# Fitting a minibinder to cytochrome c

This site on cytochrome c from Pseudomonadota poses a problem of mixed chemistry. Its helices and loops present oily side chains alongside polar groups, and a binder must cover the former without depriving the latter of hydrogen bonds.

Target sequence: MKDLIALAATLASCAQAIAAEEAMDGAALYQQNCASCHGTELQGQPNWRSPGPDGRLPAPPHDATGHTWHHGDDILFRNTRDGTAAVVGGGYESNMPGFGDSLRDAEIRAILDYIKSTWPERERAYQRERTRQE

Starting binder, 67 residues: MDEIDRLLVMLEGLIKELEGADPKAAAEHKKKLKIYRKMKRRGPDTPEKERRLKNMVLTSIAQILHI

Predicted complex (target, then binder):
Amino acid sequence: MKDLIALAATLASCAQAIAAEEAMDGAALYQQNCASCHGTELQGQPNWRSPGPDGRLPAPPHDATGHTWHHGDDILFRNTRDGTAAVVGGGYESNMPGFGDSLRDAEIRAILDYIKSTWPERERAYQRERTRQE
Amino acid sequence: MDEIDRLLVMLEGLIKELEGADPKAAAEHKKKLKIYRKMKRRGPDTPEKERRLKNMVLTSIAQILHI
Repeated sequence: MKDLIALAATLASCAQAIAAEEAMDGAALYQQNCASCHGTELQGQPNWRSPGPDGRLPAPPHDATGHTWHHGDDILFRNTRDGTAAVVGGGYESNMPGFGDSLRDAEIRAILDYIKSTWPERERAYQRERTRQE
Repeated sequence: MDEIDRLLVMLEGLIKELEGADPKAAAEHKKKLKIYRKMKRRGPDTPEKERRLKNMVLTSIAQILHI
């Protein structure tokens, strides 16, 4: 009985530590890889709705004022992994690069989970429903 | 199905997805989609006109995605 309780407590502790590390990694990974364009507070670039000097769209907000919560997990993941040019196709040019060569899939998911964690419940629920419908 | 037709299908799917989040923006893009389909049916008769239509469709796709 003591041995079974000790084993269960050890397994629960490991699971909690892994989950906490991934959550912390997402915020740090966002700041290291995304914030220079999307903002340290997820606010995006000034005048993000209009093309910039290079004729390309500036980095949008990742908070509730942007469009990120409109899309399901598959599009969000592919856009981050492959970059916007690859997702749009047809020779489209974008300043949003793919991160698949520098970030693991789990790290990309951690970033997206961090972004989602900043949203009000309405936007999170909408995005979950988009994911279910993918 | 050629490349522009595939992009128009993608754009239509994205517009339907947008309806729930931003109905006004979705309505604006629906108007654009009708124009693009009309231009495609009339046939861009030069490589330049084909490239311009493709770029217009790509821009609409990118505006809706804008992640």

All structures and binding effects here are computational predictions, not experimental measurements. Each round changes the template, meaning the best binder so far.

## Round 1: glutamine in place of Glu17

In the binder's first helix, Glu17 hydrogen-bonds to target His71, rests against Arg130 and bonds through its backbone to Tyr126. True or false: glutamine here changes predicted binding very little.

Result: True, and the template stays. The bond to target His71 disappears, so it seems dispensable.

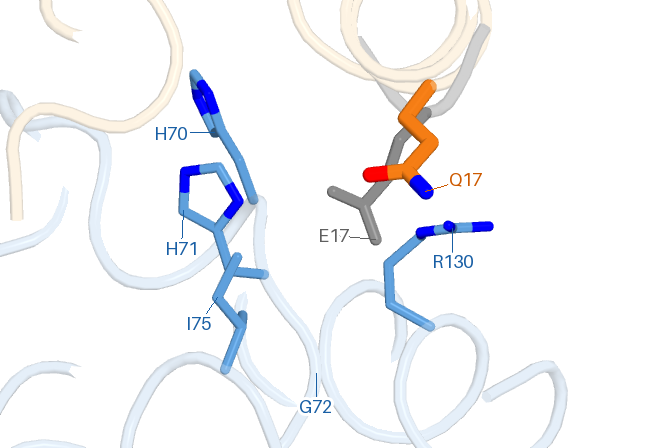
Glutamine (orange) in place of Glu17 (gray), with target residues including His71 and Arg130 in blue. Dashes in these pictures mark polar contacts in a single prediction; the description keeps to bonds found in a majority of the models.

## Round 2: arginine in place of Met10

Met10, in the binder's first helix, lies against target Val87. Would arginine hurt the modelled grip?

Result: No, it is predicted to improve it, and Arg10 joins the template. It hydrogen-bonds to the backbone of target Val87 and Val88 and leans on Val88. Its long chain probably delivers hydrogen-bond donors to carbonyls that methionine cannot satisfy. Binder Glu17 also gains a salt bridge with target Arg130.

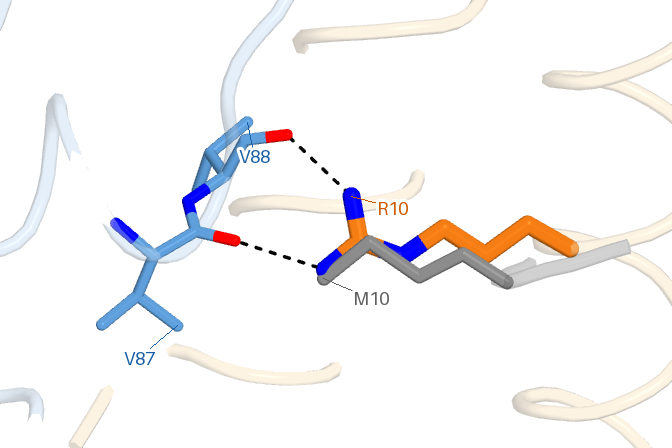
Arginine in place of Met10, with target Val87 and Val88.

## Round 3: aspartate in place of Glu17, valine in place of Ala21

Binder Glu17 pairs with target Arg130, while Ala21, a turn along, nestles against target Trp69, His70 and Tyr126. Is this variant predicted to bind more tightly than the template?

Result: No, predicted binding is essentially unchanged, and neither change is kept. Aspartate preserves the salt bridge and valine the aromatic contacts, though several backbone hydrogen bonds lapse.

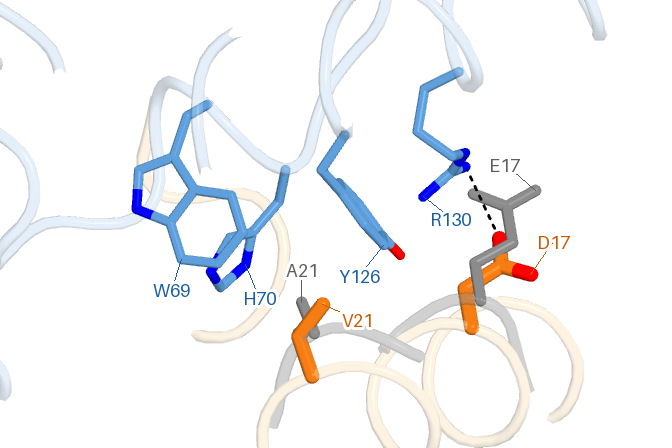
Aspartate in place of Glu17 and valine in place of Ala21, with target Trp69, His70, Tyr126 and Arg130.

## Round 4: glutamine in place of Asn55

Asn55, in the binder's third helix, has no lasting target contact. Does the glutamine variant show enhanced computed affinity?

Result: No, computed affinity is comparable, so the template stands. The longer amide finds no partner either.

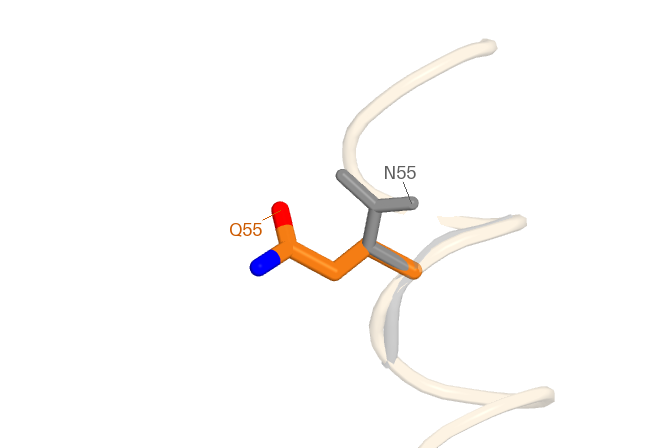
Glutamine in place of Asn55, with no target residue near enough to draw.

## Round 5: methionine in place of Arg10, serine in place of Ala21

Binder Arg10 holds the target backbone at Val87 and Val88, and Ala21 meets target Trp69, His70 and Tyr126. Would these changes help or hurt the predicted interaction?

Result: Hurt, severely, in the prediction, and both are dropped. Methionine only grazes the valines, while serine bonds to target His70 but leaves Trp69. Round 2 suggests that losing arginine explains at least part of the decline.

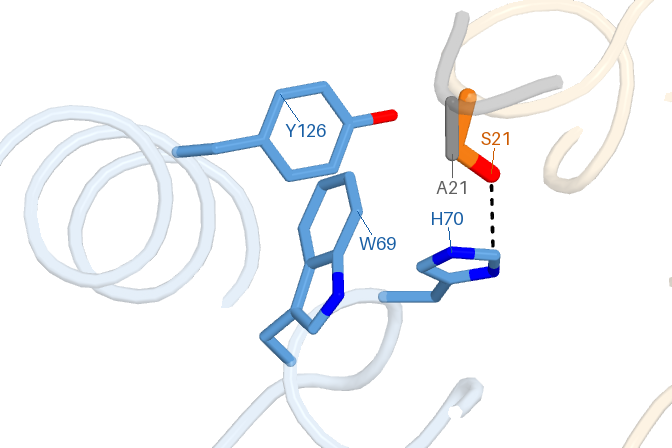
Serine in place of Ala21, with target Trp69, His70 and Tyr126.

## Round 6: valine in place of Arg10, leucine in place of Ala62

Binder Arg10 bonds to target Val87 and Val88, and Ala62, in the third helix, touches target Tyr92. True or false: this pair changes predicted binding very little.

Result: False; predicted binding deteriorates sharply, and the template stays. Leucine adds contact with target Leu57, but valine loses hold of the target. The missing arginine bonds are a likely cause, although leucine's bulk may contribute.

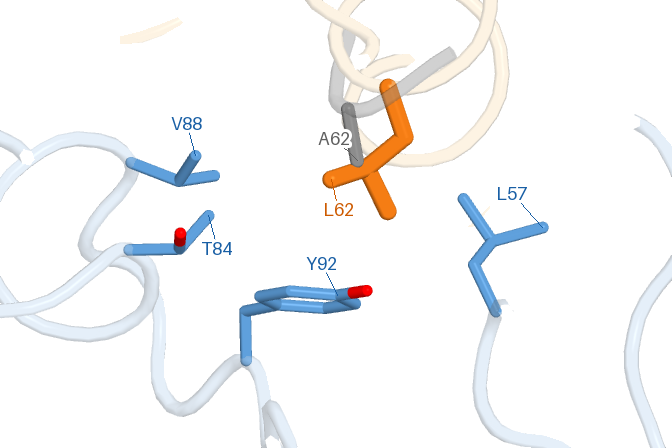
Leucine in place of Ala62, with target Leu57, Thr84, Val88 and Tyr92.

## Round 7: asparagine in place of Leu7

Leu7, in the binder's first helix, makes no persistent target contact. Would asparagine hurt the modelled grip?

Result: No, binding is expected to hold steady, and the change is not kept. Asparagine also stays clear of the target, which may explain why its polarity matters little.

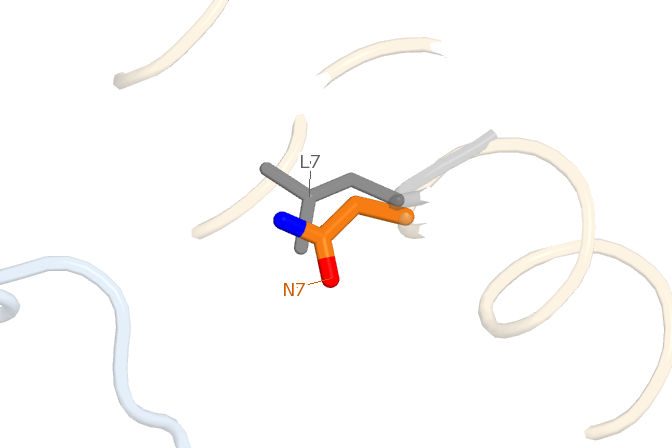
Asparagine in place of Leu7, with no target residue close enough to show.

## Round 8: leucine in place of Ala21, glutamine in place of Leu58

Binder Ala21 sits against target Trp69, His70 and Tyr126, and Leu58, in the third helix, covers target Gly90. Is this variant predicted to bind more tightly?

Result: No; predicted binding is weaker, and the template stands. Glutamine bonds to the backbone of target Gly89 and Gly90, while leucine keeps the ring contacts but loses the backbone bond to Tyr126. Crowding by leucine or the cost of burying an amide could be responsible.

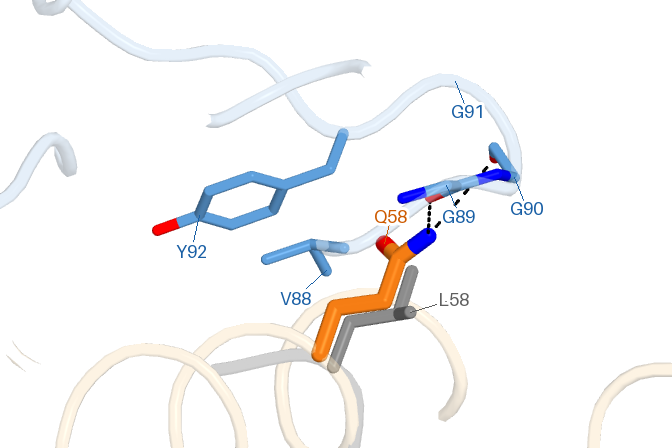
Glutamine in place of Leu58, with target Val88 through Tyr92.

## Round 9: threonine in place of Arg10, aspartate in place of Glu17

Binder Arg10 engages target Val87 and Val88, and Glu17 pairs with target Arg130. Does this variant show enhanced computed affinity?

Result: No, computed affinity is diminished, and both changes are discarded. Aspartate retains the salt bridge, but threonine has no stable contact, probably being too short to replace arginine's hydrogen bonds.

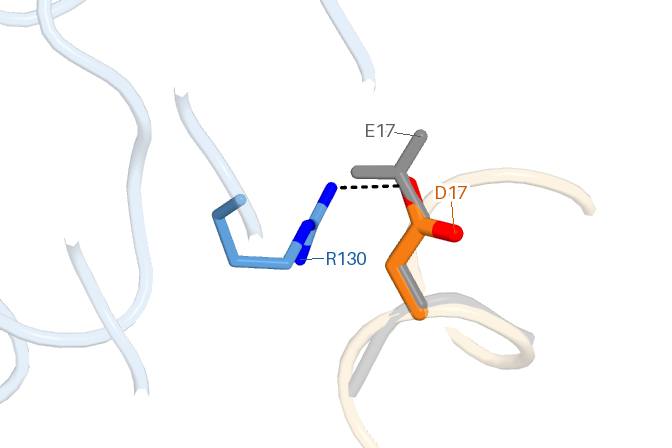
Aspartate in place of Glu17, with target Arg130.

## Round 10: threonine in place of Ala21, methionine in place of Ile67

Binder Ala21 faces target Trp69, His70 and Tyr126, and the terminal Ile67 touches target His71, Ile75, Leu76 and Asn79. Would these changes help or hurt the predicted interaction?

Result: Neither, really, by prediction, so the template stays. Threonine bonds to target His70, and methionine additionally reaches target His62 and Val87. Backbone bonds lost elsewhere may offset these gains.

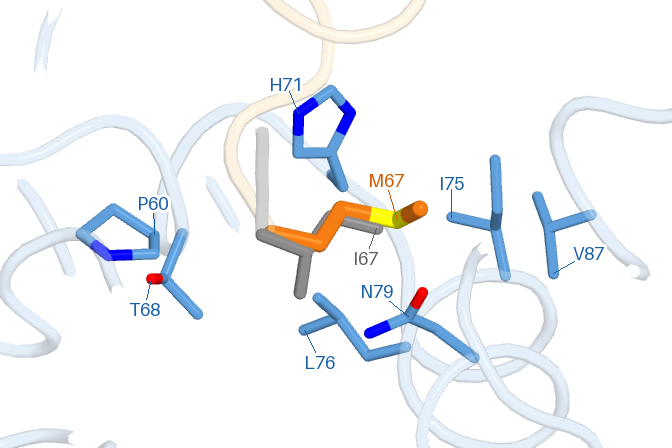
Methionine in place of Ile67, with target residues including His71, Leu76 and Val87.

## Round 11: lysine in place of Leu65

Leu65 ends the binder's third helix, its backbone bonded to target His71. True or false: lysine here changes predicted binding very little.

Result: False; predicted binding deteriorates greatly, and leucine stays. The binder sits differently, and lysine finds no steady partner. A backbone bond alone does not explain this sensitivity; perhaps the original arrangement cannot accommodate a charge here.

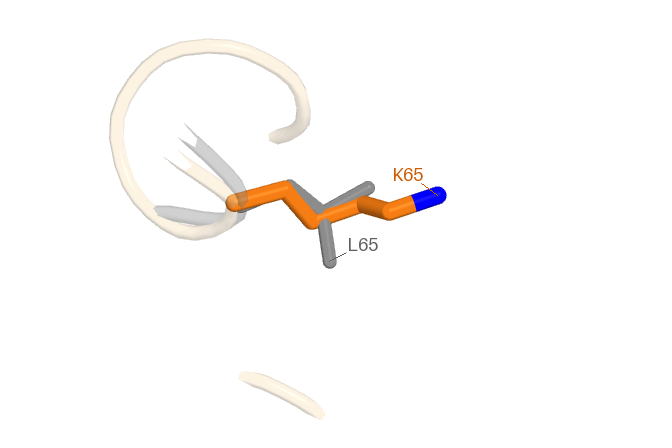
Lysine in place of Leu65, with the old binder overlaid on the new pose and no target residue near enough to draw.

## Round 12: histidine in place of Leu58, glutamine in place of Leu65

Binder Leu58 rests on target Gly90, and the backbone of Leu65 bonds to target His71. Would this variant hurt the modelled grip?

Result: Yes, it is predicted to weaken binding greatly, and it is set aside. The binder cannot be placed reliably, so its contacts are unknown. Both leucines may supply nonpolar surface that helps seat the helix.

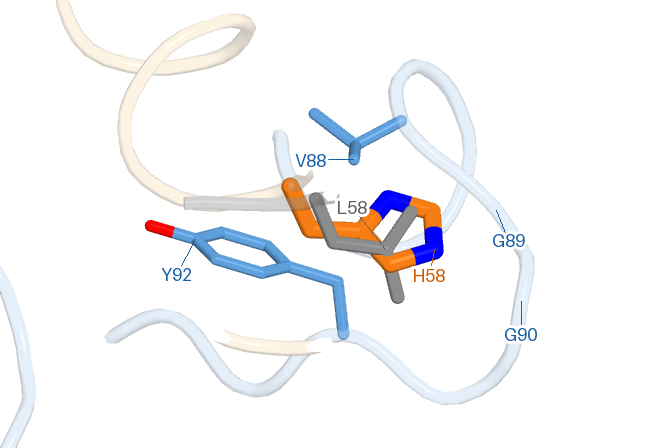
Histidine in place of Leu58, with target Val88, Gly89, Gly90 and Tyr92.

## Round 13: threonine in place of Glu17

Binder Glu17 forms a salt bridge with target Arg130. Is the threonine variant predicted to bind more tightly?

Result: No, predicted binding is essentially unchanged, and glutamate stays. Threonine touches target Arg130 and bonds through its backbone to Tyr126. The lost charge pair apparently adds little, perhaps because water competes for it.

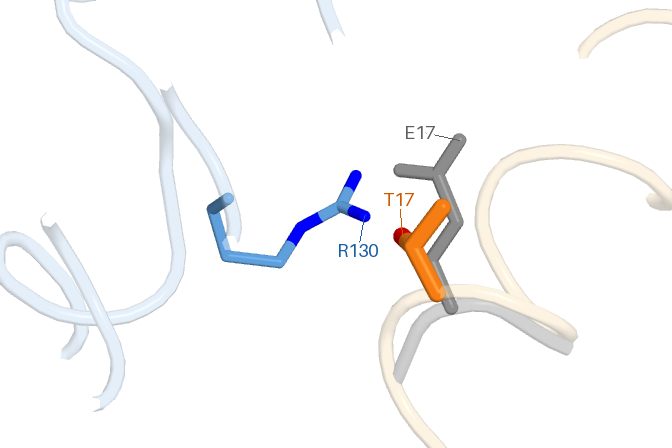
Threonine in place of Glu17, with target Arg130.

## Round 14: tyrosine in place of Glu3, phenylalanine in place of Thr59

Glu3, in the binder's first helix, only brushes target Gly90, and Thr59, in the third, skims target Pro51 and Tyr92. Does this variant show enhanced computed affinity?

Result: Yes, computed affinity is enhanced, and both changes enter the template. Tyrosine hydrogen-bonds to the backbone of target Gly90, while phenylalanine settles on the nonpolar Pro51 and Leu57 of the target. The rings plausibly span gaps left by smaller residues, but their contributions cannot be separated.

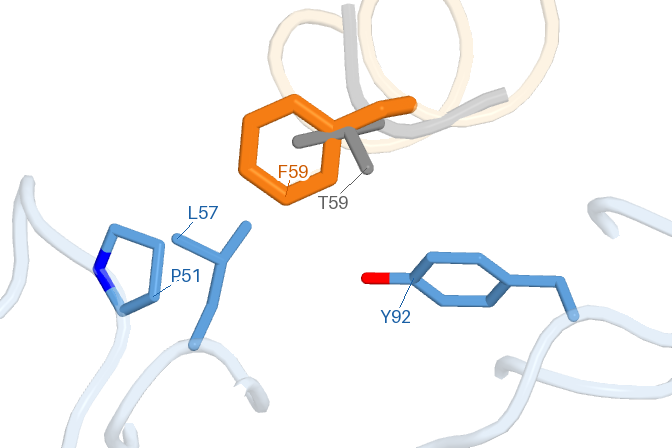
Phenylalanine in place of Thr59, with target Pro51, Leu57 and Tyr92.

## Round 15: glutamine in place of His29

His29, in the binder's second helix, does not consistently meet the target. Would glutamine help or hurt the predicted interaction?

Result: Neither, really, in the model, and histidine stays. Glutamine likewise appears to lie outside the interface.

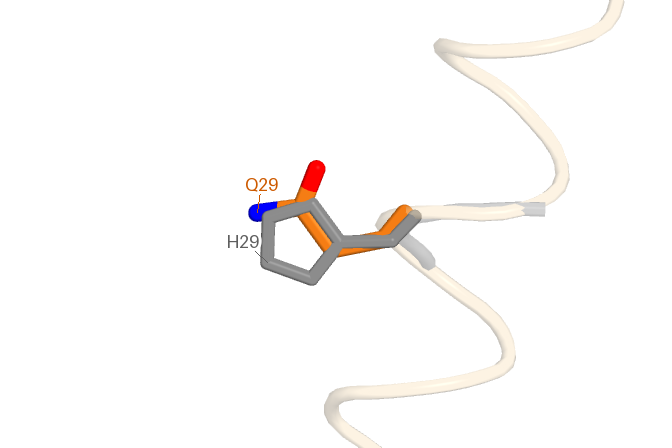
Glutamine in place of His29, with no target residue within drawing range.

## Round 16: methionine in place of Glu17, leucine in place of His66

Binder Glu17 now bonds only through its backbone, to target Tyr126. His66, in the binder's tail, touches target Trp48, Leu57 and Pro60 and bonds to the backbone of Trp48 and Pro58. True or false: this pair changes predicted binding very little.

Result: True, so the template stands. Leucine gives up histidine's hydrogen bonds but lies against target Trp48, Pro60 and His67, while methionine meets target Arg130. New packing may balance the lost bonds.

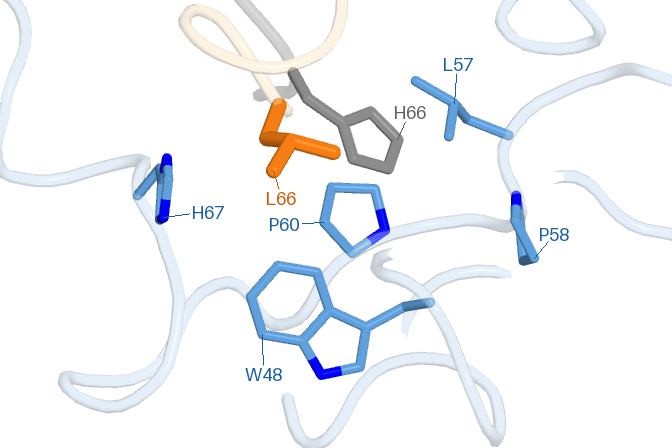
Leucine in place of His66, with target Trp48, Leu57, Pro58, Pro60 and His67.

## Round 17: glutamine in place of Asn55

Binder Asn55 still lacks a regular target partner in the current template. Would glutamine hurt the modelled grip?

Result: No, binding is expected to hold steady, and asparagine stays. As in round 4, neither amide engages the target.

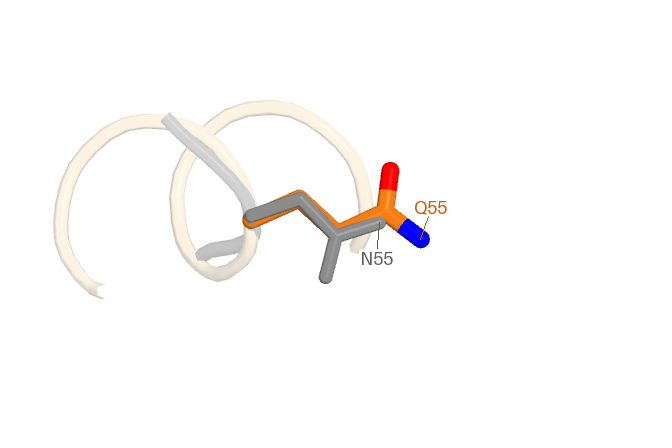
Glutamine in place of Asn55, with the target too distant to draw.

## Round 18: asparagine in place of Leu7, tyrosine in place of His66

Binder Leu7 has no settled target contact, whereas His66 engages target Trp48, Leu57, Pro58 and Pro60. Is this variant predicted to bind more tightly?

Result: Yes, predicted binding is tighter, and both changes are kept. Tyrosine loses the bond to target Pro58, preserves the other contacts, and adds packing and a backbone bond with target His67. Its larger ring is the likelier contributor, since asparagine alone did little on an earlier template.

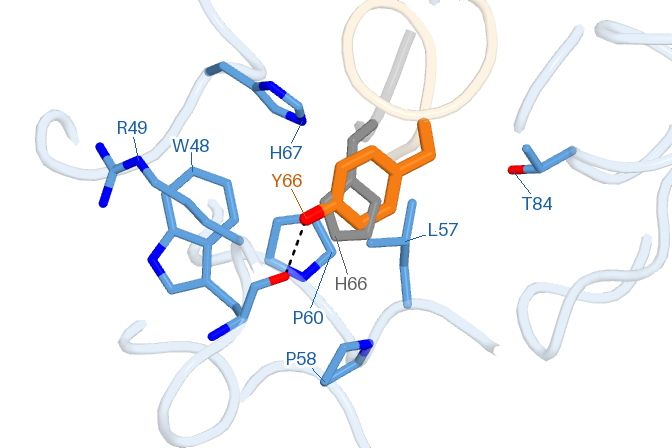
Tyrosine in place of His66, with target residues including Trp48, Leu57, Pro60 and His67.

## What this target wants

The best design comes from round 18 and carries Tyr3, Asn7, Arg10, Phe59 and Tyr66. It is predicted to bind far better than the starting binder, and its interface is modelled with confidence.

Final sequence: MDYIDRNLVRLEGLIKELEGADPKAAAEHKKKLKIYRKMKRRGPDTPEKERRLKNMVLFSIAQILYI

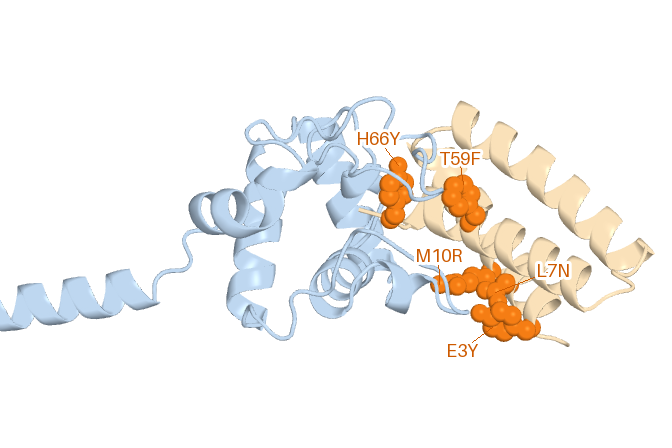
The final complex, with the target pale blue, the binder pale orange and side chains that differ from the start as orange spheres.

The predictions favor long hydrogen-bond donors aimed at the target backbone from Val87 to Gly90. Binder Arg10 is the clearest case, since every variant that replaces it fares worse; Tyr3 makes a similar bond but was tested only alongside Phe59. They also favor aromatic rings at binder positions 59 and 66, against the target's loop surface of Trp48, Pro51, Leu57 and Pro60, though each arrived in a pair.

Binder Ala21, Leu58, Ala62, Leu65 and Ile67 supply nonpolar packing. In paired changes, position 21 tolerates valine or threonine, and position 67 methionine. Binder position 17 appears not to need its charge, and the changes tried at 7, 29 and 55 make little difference alone. The predictions argue against shortening Arg10 or putting lysine at 65 and, less conclusively, against polar replacements for the leucines at 58 and 65.